# Side-chain swaps in a minibinder against a Streptomyces lipoprotein

Target lipoprotein: MRRSGALALGWVAVLVTVTACNQSEPPHASRHSPSTTQTQVGENKPSSPSRFSHLHTRVEVVENKSSYGSHYPPADAEVVELDDGGRVAMYYEQGRGLVEQHYSAQARAWSKPQLLYMTRTDPCASITLKNFGGTVAVIANFARYCTDGEPPSESIAAVGVDNLEKWYTHLIKGFDGWRSVKASSDAKKLTFTFPYSQGLTSSAGVTLLRWSQAEGFSDLEDIPR

Starting binder, 84 residues: MLSPEQEKEMKEIKKKLFEEGDPELFMKVIEEFAGDEEFAEEMLEVLIDFIKNGTAPPHKISRQIRRLERKLRKNPEIIKKLLQ

Predicted starting complex, target first:
Amino acid sequence: MRRSGALALGWVAVLVTVTACNQSEPPHASRHSPSTTQTQVGENKPSSPSRFSHLHTRVEVVENKSSYGSHYPPADAEVVELDDGGRVAMYYEQGRGLVEQHYSAQARAWSKPQLLYMTRTDPCASITLKNFGGTVAVIANFARYCTDGEPPSESIAAVGVDNLEKWYTHLIKGFDGWRSVKASSDAKKLTFTFPYSQGLTSSAGVTLLRWSQAEGFSDLEDIPR
Amino acid sequence: MLSPEQEKEMKEIKKKLFEEGDPELFMKVIEEFAGDEEFAEEMLEVLIDFIKNGTAPPHKISRQIRRLERKLRKNPEIIKKLLQ
Repeated sequence: MRRSGALALGWVAVLVTVTACNQSEPPHASRHSPSTTQTQVGENKPSSPSRFSHLHTRVEVVENKSSYGSHYPPADAEVVELDDGGRVAMYYEQGRGLVEQHYSAQARAWSKPQLLYMTRTDPCASITLKNFGGTVAVIANFARYCTDGEPPSESIAAVGVDNLEKWYTHLIKGFDGWRSVKASSDAKKLTFTFPYSQGLTSSAGVTLLRWSQAEGFSDLEDIPR
Repeated sequence: MLSPEQEKEMKEIKKKLFEEGDPELFMKVIEEFAGDEEFAEEMLEVLIDFIKNGTAPPHKISRQIRRLERKLRKNPEIIKKLLQ
């Protein structure tokens, strides 16, 4: 069990620590090129530094060659059709996380399952797939408890390109989940949207997350109304 | 169901927390709902953001407003306790 009594003492110490820590900037992560077939140069660097020190986001790029065979997705996977007769399936694998597979009409077979996001958090929220001319967008949410009205603990936006051999993922924790995604006419830019209302006295607005083929995921933007 | 007075008090709690960043009220809320560790930790993060920046990210405010409102509607007797 956690030490709950530390919350009160931590409040006083956190005030002092927050003031002291406000003066320093952490060093950035070093660059690494992963070797060979499964990974591209990963970015473990946080997004541009936020004024808000507790914005828990992570961006990754996962790149793998497709390996087709007798790899049938579960019957309850979310599936979207591609224009060429292919398909993309997305599902939660108990105890592992968010898994992707794709069907090639040319190979007439499914790709080997790929873990896009590791989590043991229950997928009581939802998985949404959309196809934009071969660019596949994903909204996935995971909740710690499957209780009525609880928001997600972990929210994923993802974009699959290059015959689904390249996936961009954006994680944000403690976020209520993206509500929609729209694509530019050429499907090279996507916008994920979360509309917010701060209750009875606060202004409304939207939180945006942009993805582009040229730059990947951007920082979050807040657009007040 | 809240009374009209309780609805007014609910609005006052939200304003003191999420517009004014009242640290004493934040600590009362955190202490009252400490059994929900995720909620309490995230309330503390919002308080820290208010101390450092004078505000918090709108999506975090929206999230914590909704969760707090649910908790207070479920236990309306706590509303007046928090304003004492």

At the start, the binder's third helix and the following loop lay along target residues R51 to H56. Its fourth helix met aromatic residues (F175, F194, Y196) and loops bearing P151, D176 and Q198, while its first helix reached the target's L200 and T201.

All structures and binding effects here were computed, not measured. Swaps always refer to binder residues.

## Design 1: E19K, E38Q, P58N

These swaps came out far behind the start in the prediction and were dropped. Binder E19 had hydrogen-bonded to target T201 and E38 to target S153, while P58 had packed against target Y196 and D222. K19 found no lasting partner, Q38 and N58 made only glancing contacts, and the binder shifted, losing its links to target R51, S53 and H54.

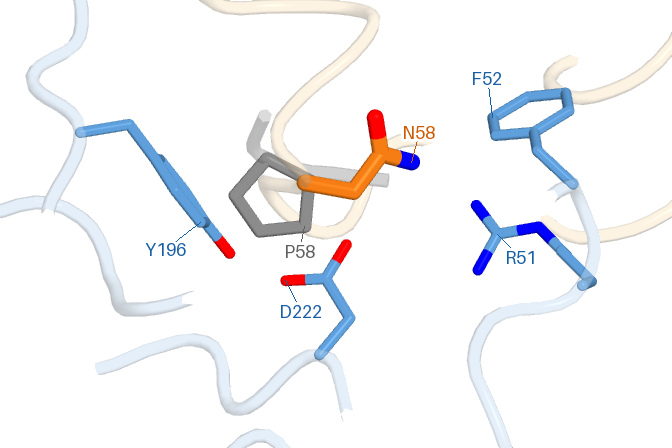
P58N near target R51, F52, Y196 and D222, with the old binder overlaid on the new pose (old side chain gray, new orange, target blue). The close-ups each come from a single predicted structure, whose polar contacts are dashed; the discussion ignores those that don't recur across predictions.

## Design 2: K52L, A56M

The pair was expected to hurt badly, so the start remained the working design. The variant could not be placed reliably. Leucine cannot make binder K52's hydrogen bond to target S53, and methionine may have been too bulky where A56 had grazed target F52.

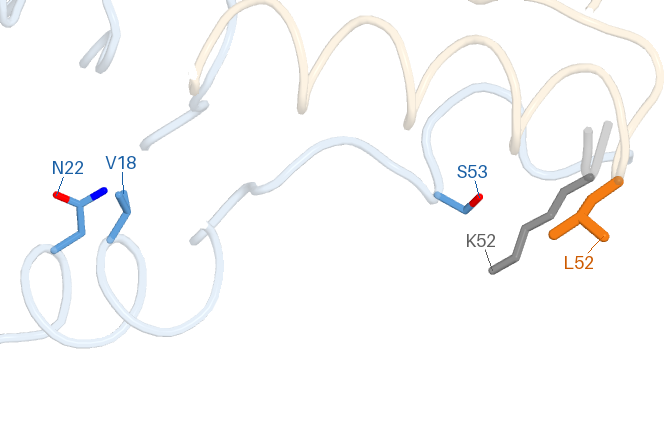
K52L with target V18, N22 and S53.

## Design 3: M27N, P57D

This design fell far behind in the prediction and was discarded. Its position on the target was uncertain. Binder P57 had rested against target F52, a ring poorly suited to a charged aspartate. M27 had no regular target contact, though a polar replacement might have unsettled the binder's fold.

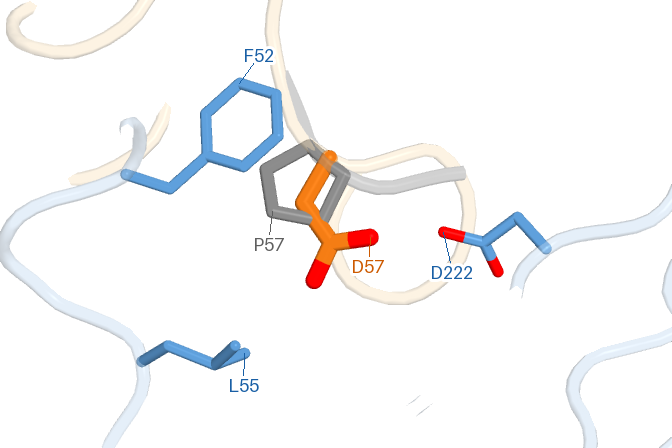
P57D, overlaid on the earlier pose, with target F52, L55 and D222.

## Design 4: K15F, L44R, R66Q

Together these came out ahead in the prediction and became the working design. Binder Q66 gave up arginine's salt bridge to target D176, F15 only brushed target T201, and R44 lost leucine's faint touch on target W11. Binder D49 replaced I48 against target H54 and added a hydrogen bond, while K52 lost its bond to target S53. These exchanges did not clearly explain the gain, but the salt bridge at 66 appeared dispensable.

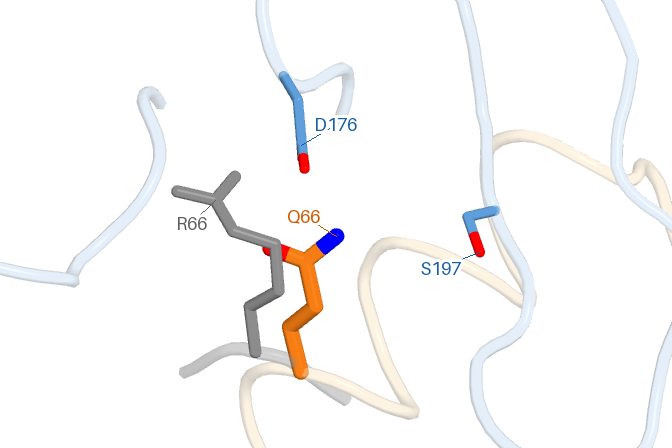
R66Q with target D176 and S197.

## Design 5: E19K, E38Q

The prediction put this pair far behind design 4, and it was set aside. No dependable pose emerged. Binder E19 had been hydrogen-bonding to target S202, and E38 to target S153. The pair now fared badly without P58N, suggesting that at least one glutamate mattered, perhaps as a strong acceptor for hydroxyl groups.

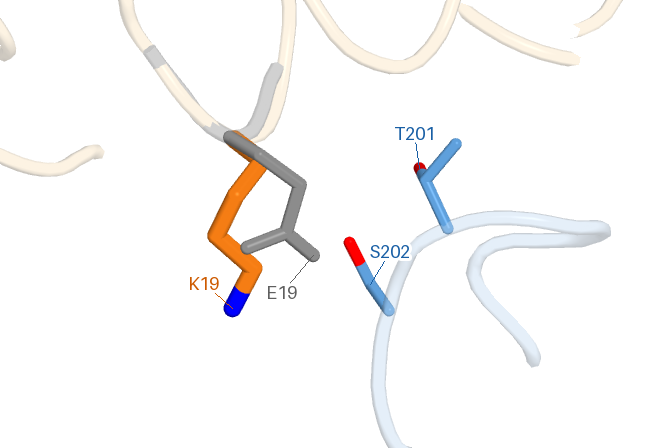
E19K, overlaid on the earlier pose, with target T201 and S202.

## Design 6: D22N, L47T

Both swaps were kept, as the combination was expected to help. Neither position touched the target consistently before or after. Elsewhere, binder K60 gained a hydrogen bond to the backbone of target H54, D49 let go of that histidine, and E19 packed against target L200. Any benefit was presumably indirect.

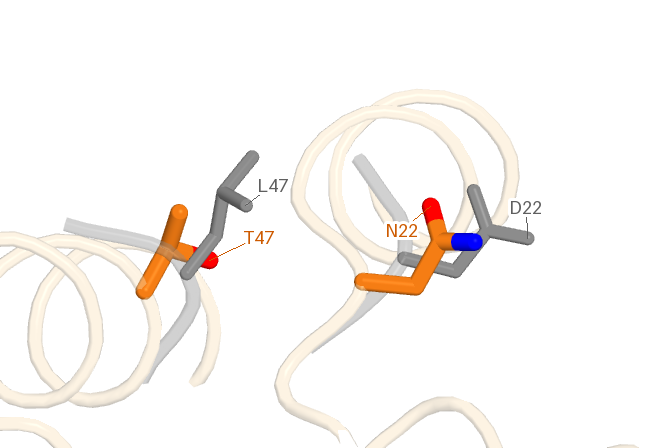
L47T and D22N, with no target residue near enough to draw.

## Design 7: D49E, H59R, I61K

Far behind in the prediction, this variant left design 6 in place. Its binding geometry was unresolved. Binder H59 had nestled against target F175 and F194, where a long, charged arginine may fit poorly. D49 had contacted target F52 and I61 had no stable partner, but changes there could also have contributed.

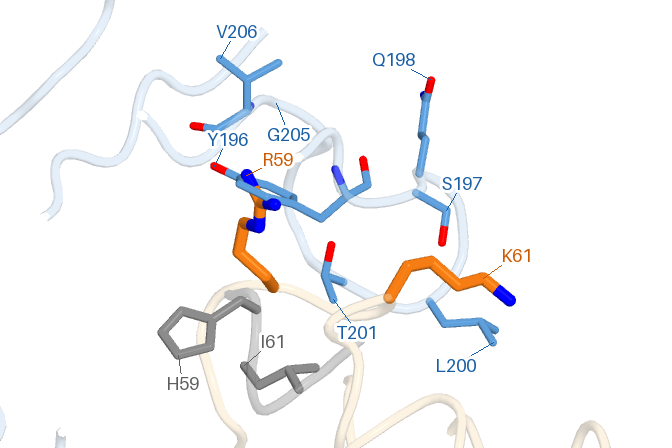
H59R and I61K, overlaid on the earlier pose, with target residues including Y196, Q198 and L200.

## Design 8: P58F, R63A, R70Q

A large loss was predicted, and the swaps were abandoned. The model found no convincing placement. Binder R63 had formed a salt bridge with target D176 and hydrogen bonds to the backbone of P152 and G174, none available to an alanine side chain. Glutamine could not keep R70's salt bridge to target E150, and F58 may have crowded target Y196.

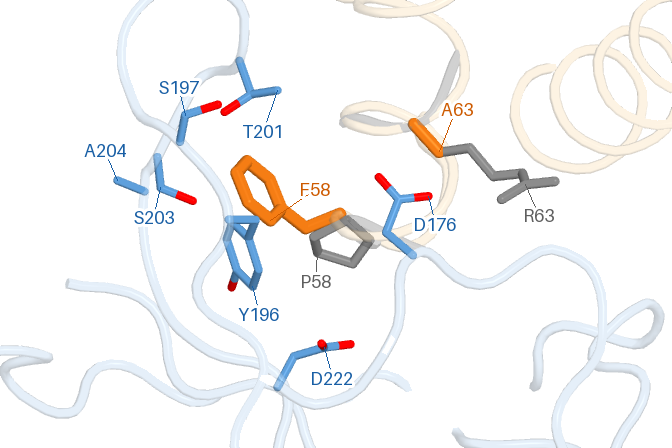
P58F and R63A, overlaid on the earlier pose, with target residues including D176, Y196 and D222.

## Design 9: K52R, Q66Y

This pair came out behind in the prediction, though less severely, and was not retained. Binder R52 skimmed target S53 as lysine had. Y66 traded glutamine's marginal contact with target D176 for packing against P151 and a hydrogen bond to the G149 backbone. The added contacts left the setback unexplained.

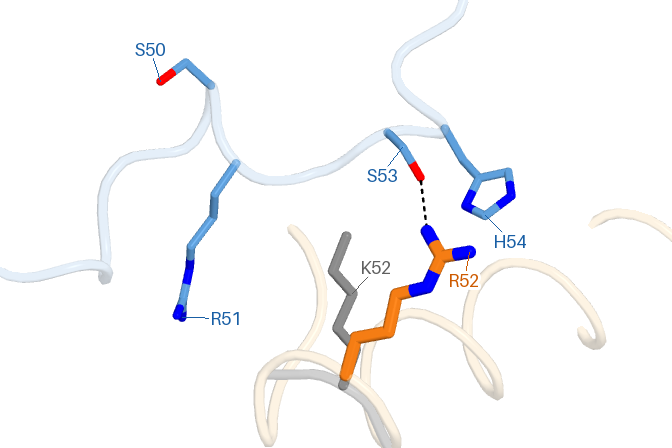
K52R with target S50, R51, S53 and H54.

## Design 10: H59E, I61R

These swaps were expected to hurt greatly, and design 6 stood. The binder had no well-defined pose. With design 7, this suggested that target F175 and F194 disfavored either charge at binder position 59. Both designs also made position 61 positive, however, so the causes could not be separated.

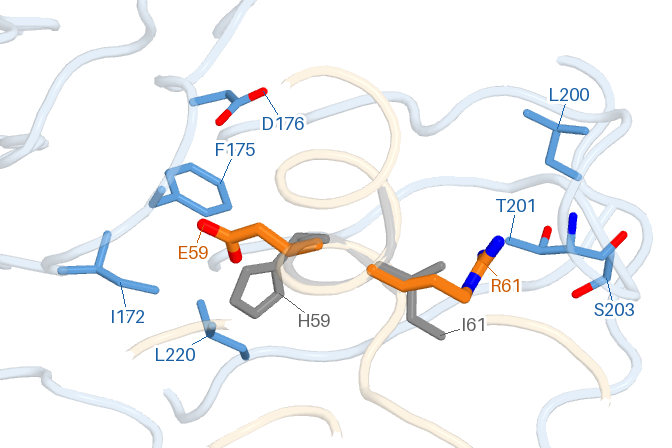
H59E and I61R, overlaid on the earlier pose, with target residues including I172, F175 and L200.

## Design 11: P58A, H59Y

The prediction placed this pair ahead, making it the working design. Binder Y59 kept histidine's contacts with target F175 and F194 and also reached L55 and I172. A58 stayed against target Y196, lost D222, and hydrogen-bonded through its backbone to Q198. The pose shifted, and binder P57 left target L55.

Tyrosine plausibly filled the hydrophobic pocket better, while replacing proline freed a backbone NH. Neither swap was tested alone.

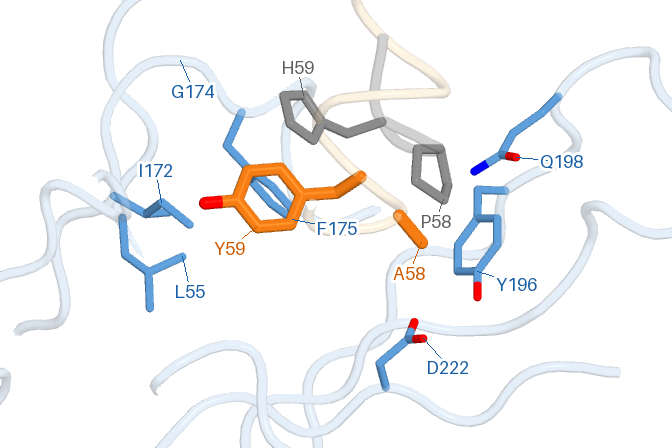
H59Y and P58A with target residues including L55, I172, F175, Y196 and Q198.

## Design 12: G21Q, E24F

This variant finished far behind design 11 in the prediction and was dropped. Both positions had lacked steady target contacts. Now the backbone of binder Q21 bonded to target W11, and F24 grazed target V14. However, the binder moved, losing hydrogen bonds to target S153 and H56 and Y59's contact with target L55. Removing a loop glycine may have strained the fold.

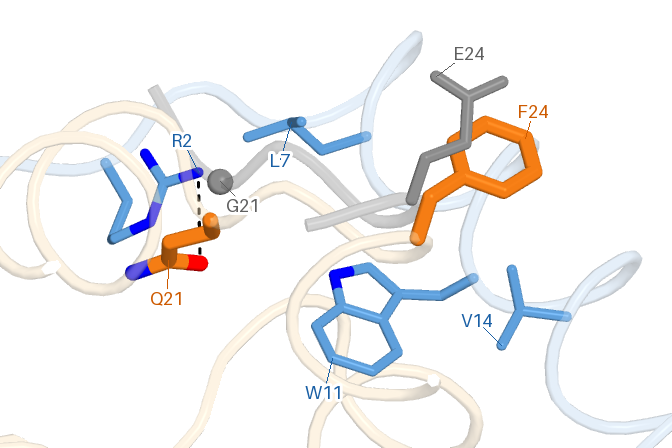
G21Q and E24F with target R2, L7, W11 and V14.

## Design 13: D49N, F50A

Expected to hurt substantially, these swaps were not kept. Binder N49 lost aspartate's contact with target F52, and N53 and T55 also left that ring as the pose changed. There were new contacts, including binder A50 with target W11 and Y59 with target L220, but they apparently did not compensate. F50, which had no steady target partner, may have supported the binder's core.

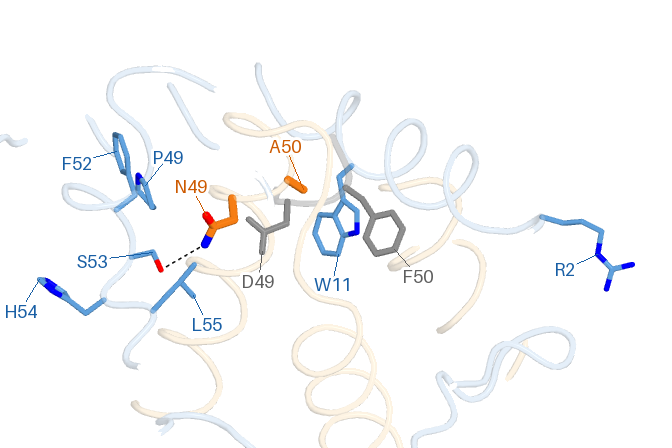
D49N and F50A with target residues including W11, F52 and H54.

## Design 14: E19Q, G54H

The pair trailed far behind in the prediction, leaving the working design unchanged. Binder position 19 touched the target only lightly with either side chain, and position 54 had no sustained contact. Yet the binder shifted, pulling D49 and N53 off target F52 and E45 off target H54. The binder's loop may have needed glycine's flexibility.

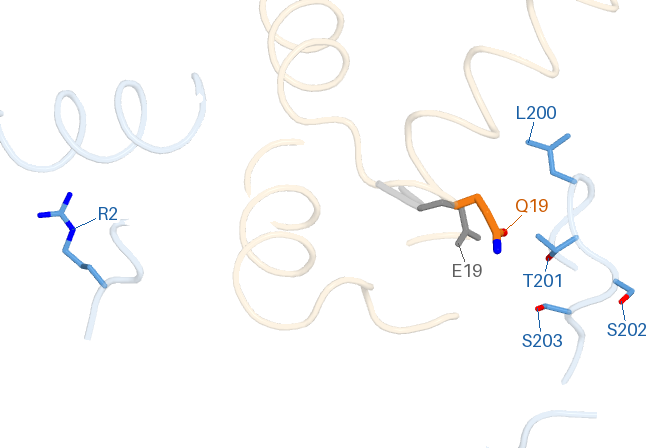
E19Q with target R2, L200, T201, S202 and S203.

## Design 15: E20D, F50E, I65R

These swaps also came out far behind in the prediction and were discarded. No pose could be trusted. Binder I65 had packed against target Q198, whereas E20 and F50 had no consistent target contacts. As in design 13, losing F50 may have disturbed the binder's own packing.

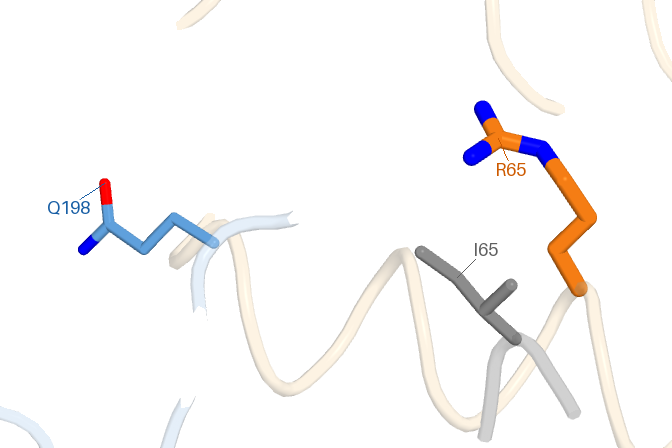
I65R with target Q198.

## The resulting binder

Design 11 was the best overall, far ahead of the start in the prediction and with a confidently modelled interface. It carried K15F, D22N, L44R, L47T, P58A, H59Y and R66Q.

Final sequence: MLSPEQEKEMKEIKFKLFEEGNPELFMKVIEEFAGDEEFAEEMREVTIDFIKNGTAPAYKISRQIQRLERKLRKNPEIIKKLLQ

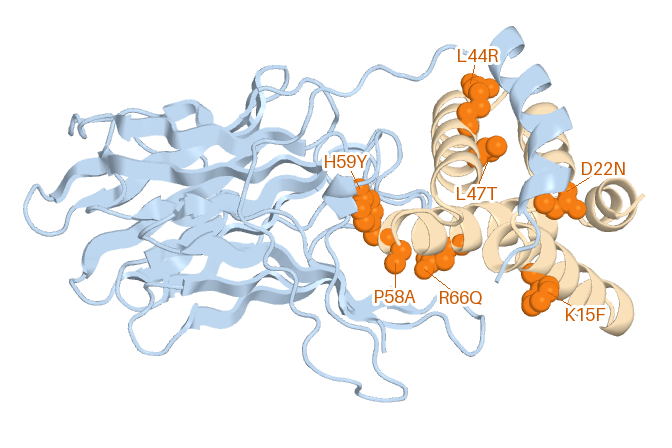
The final complex, with the target pale blue, the binder pale orange and side chains changed from the start as orange spheres.

## What this target wants

The predictions favored an uncharged aromatic at binder position 59, among target L55, I172, F175 and F194, beside a small residue at 58 against target Y196. They favored binder arginines at 63, 67 and 70 facing target D176 and E150, with isoleucines at 61 and 65 against target Q198.

Binder D49, N53, T55 and P57 surrounded target F52, and T47 and I51 met target L15. Hydrogen bonds ran from binder E38 to target S153, E45 to target H56, and K60 to the target H54 backbone.

The predictions disfavored designs that put charge at binder positions 57 or 59, made 61 or 65 positive, stripped the arginines at 63 and 70, or replaced E19, F50 or the loop glycines 21 and 54. Every swap came with others, so these preferences remain inferences from combinations.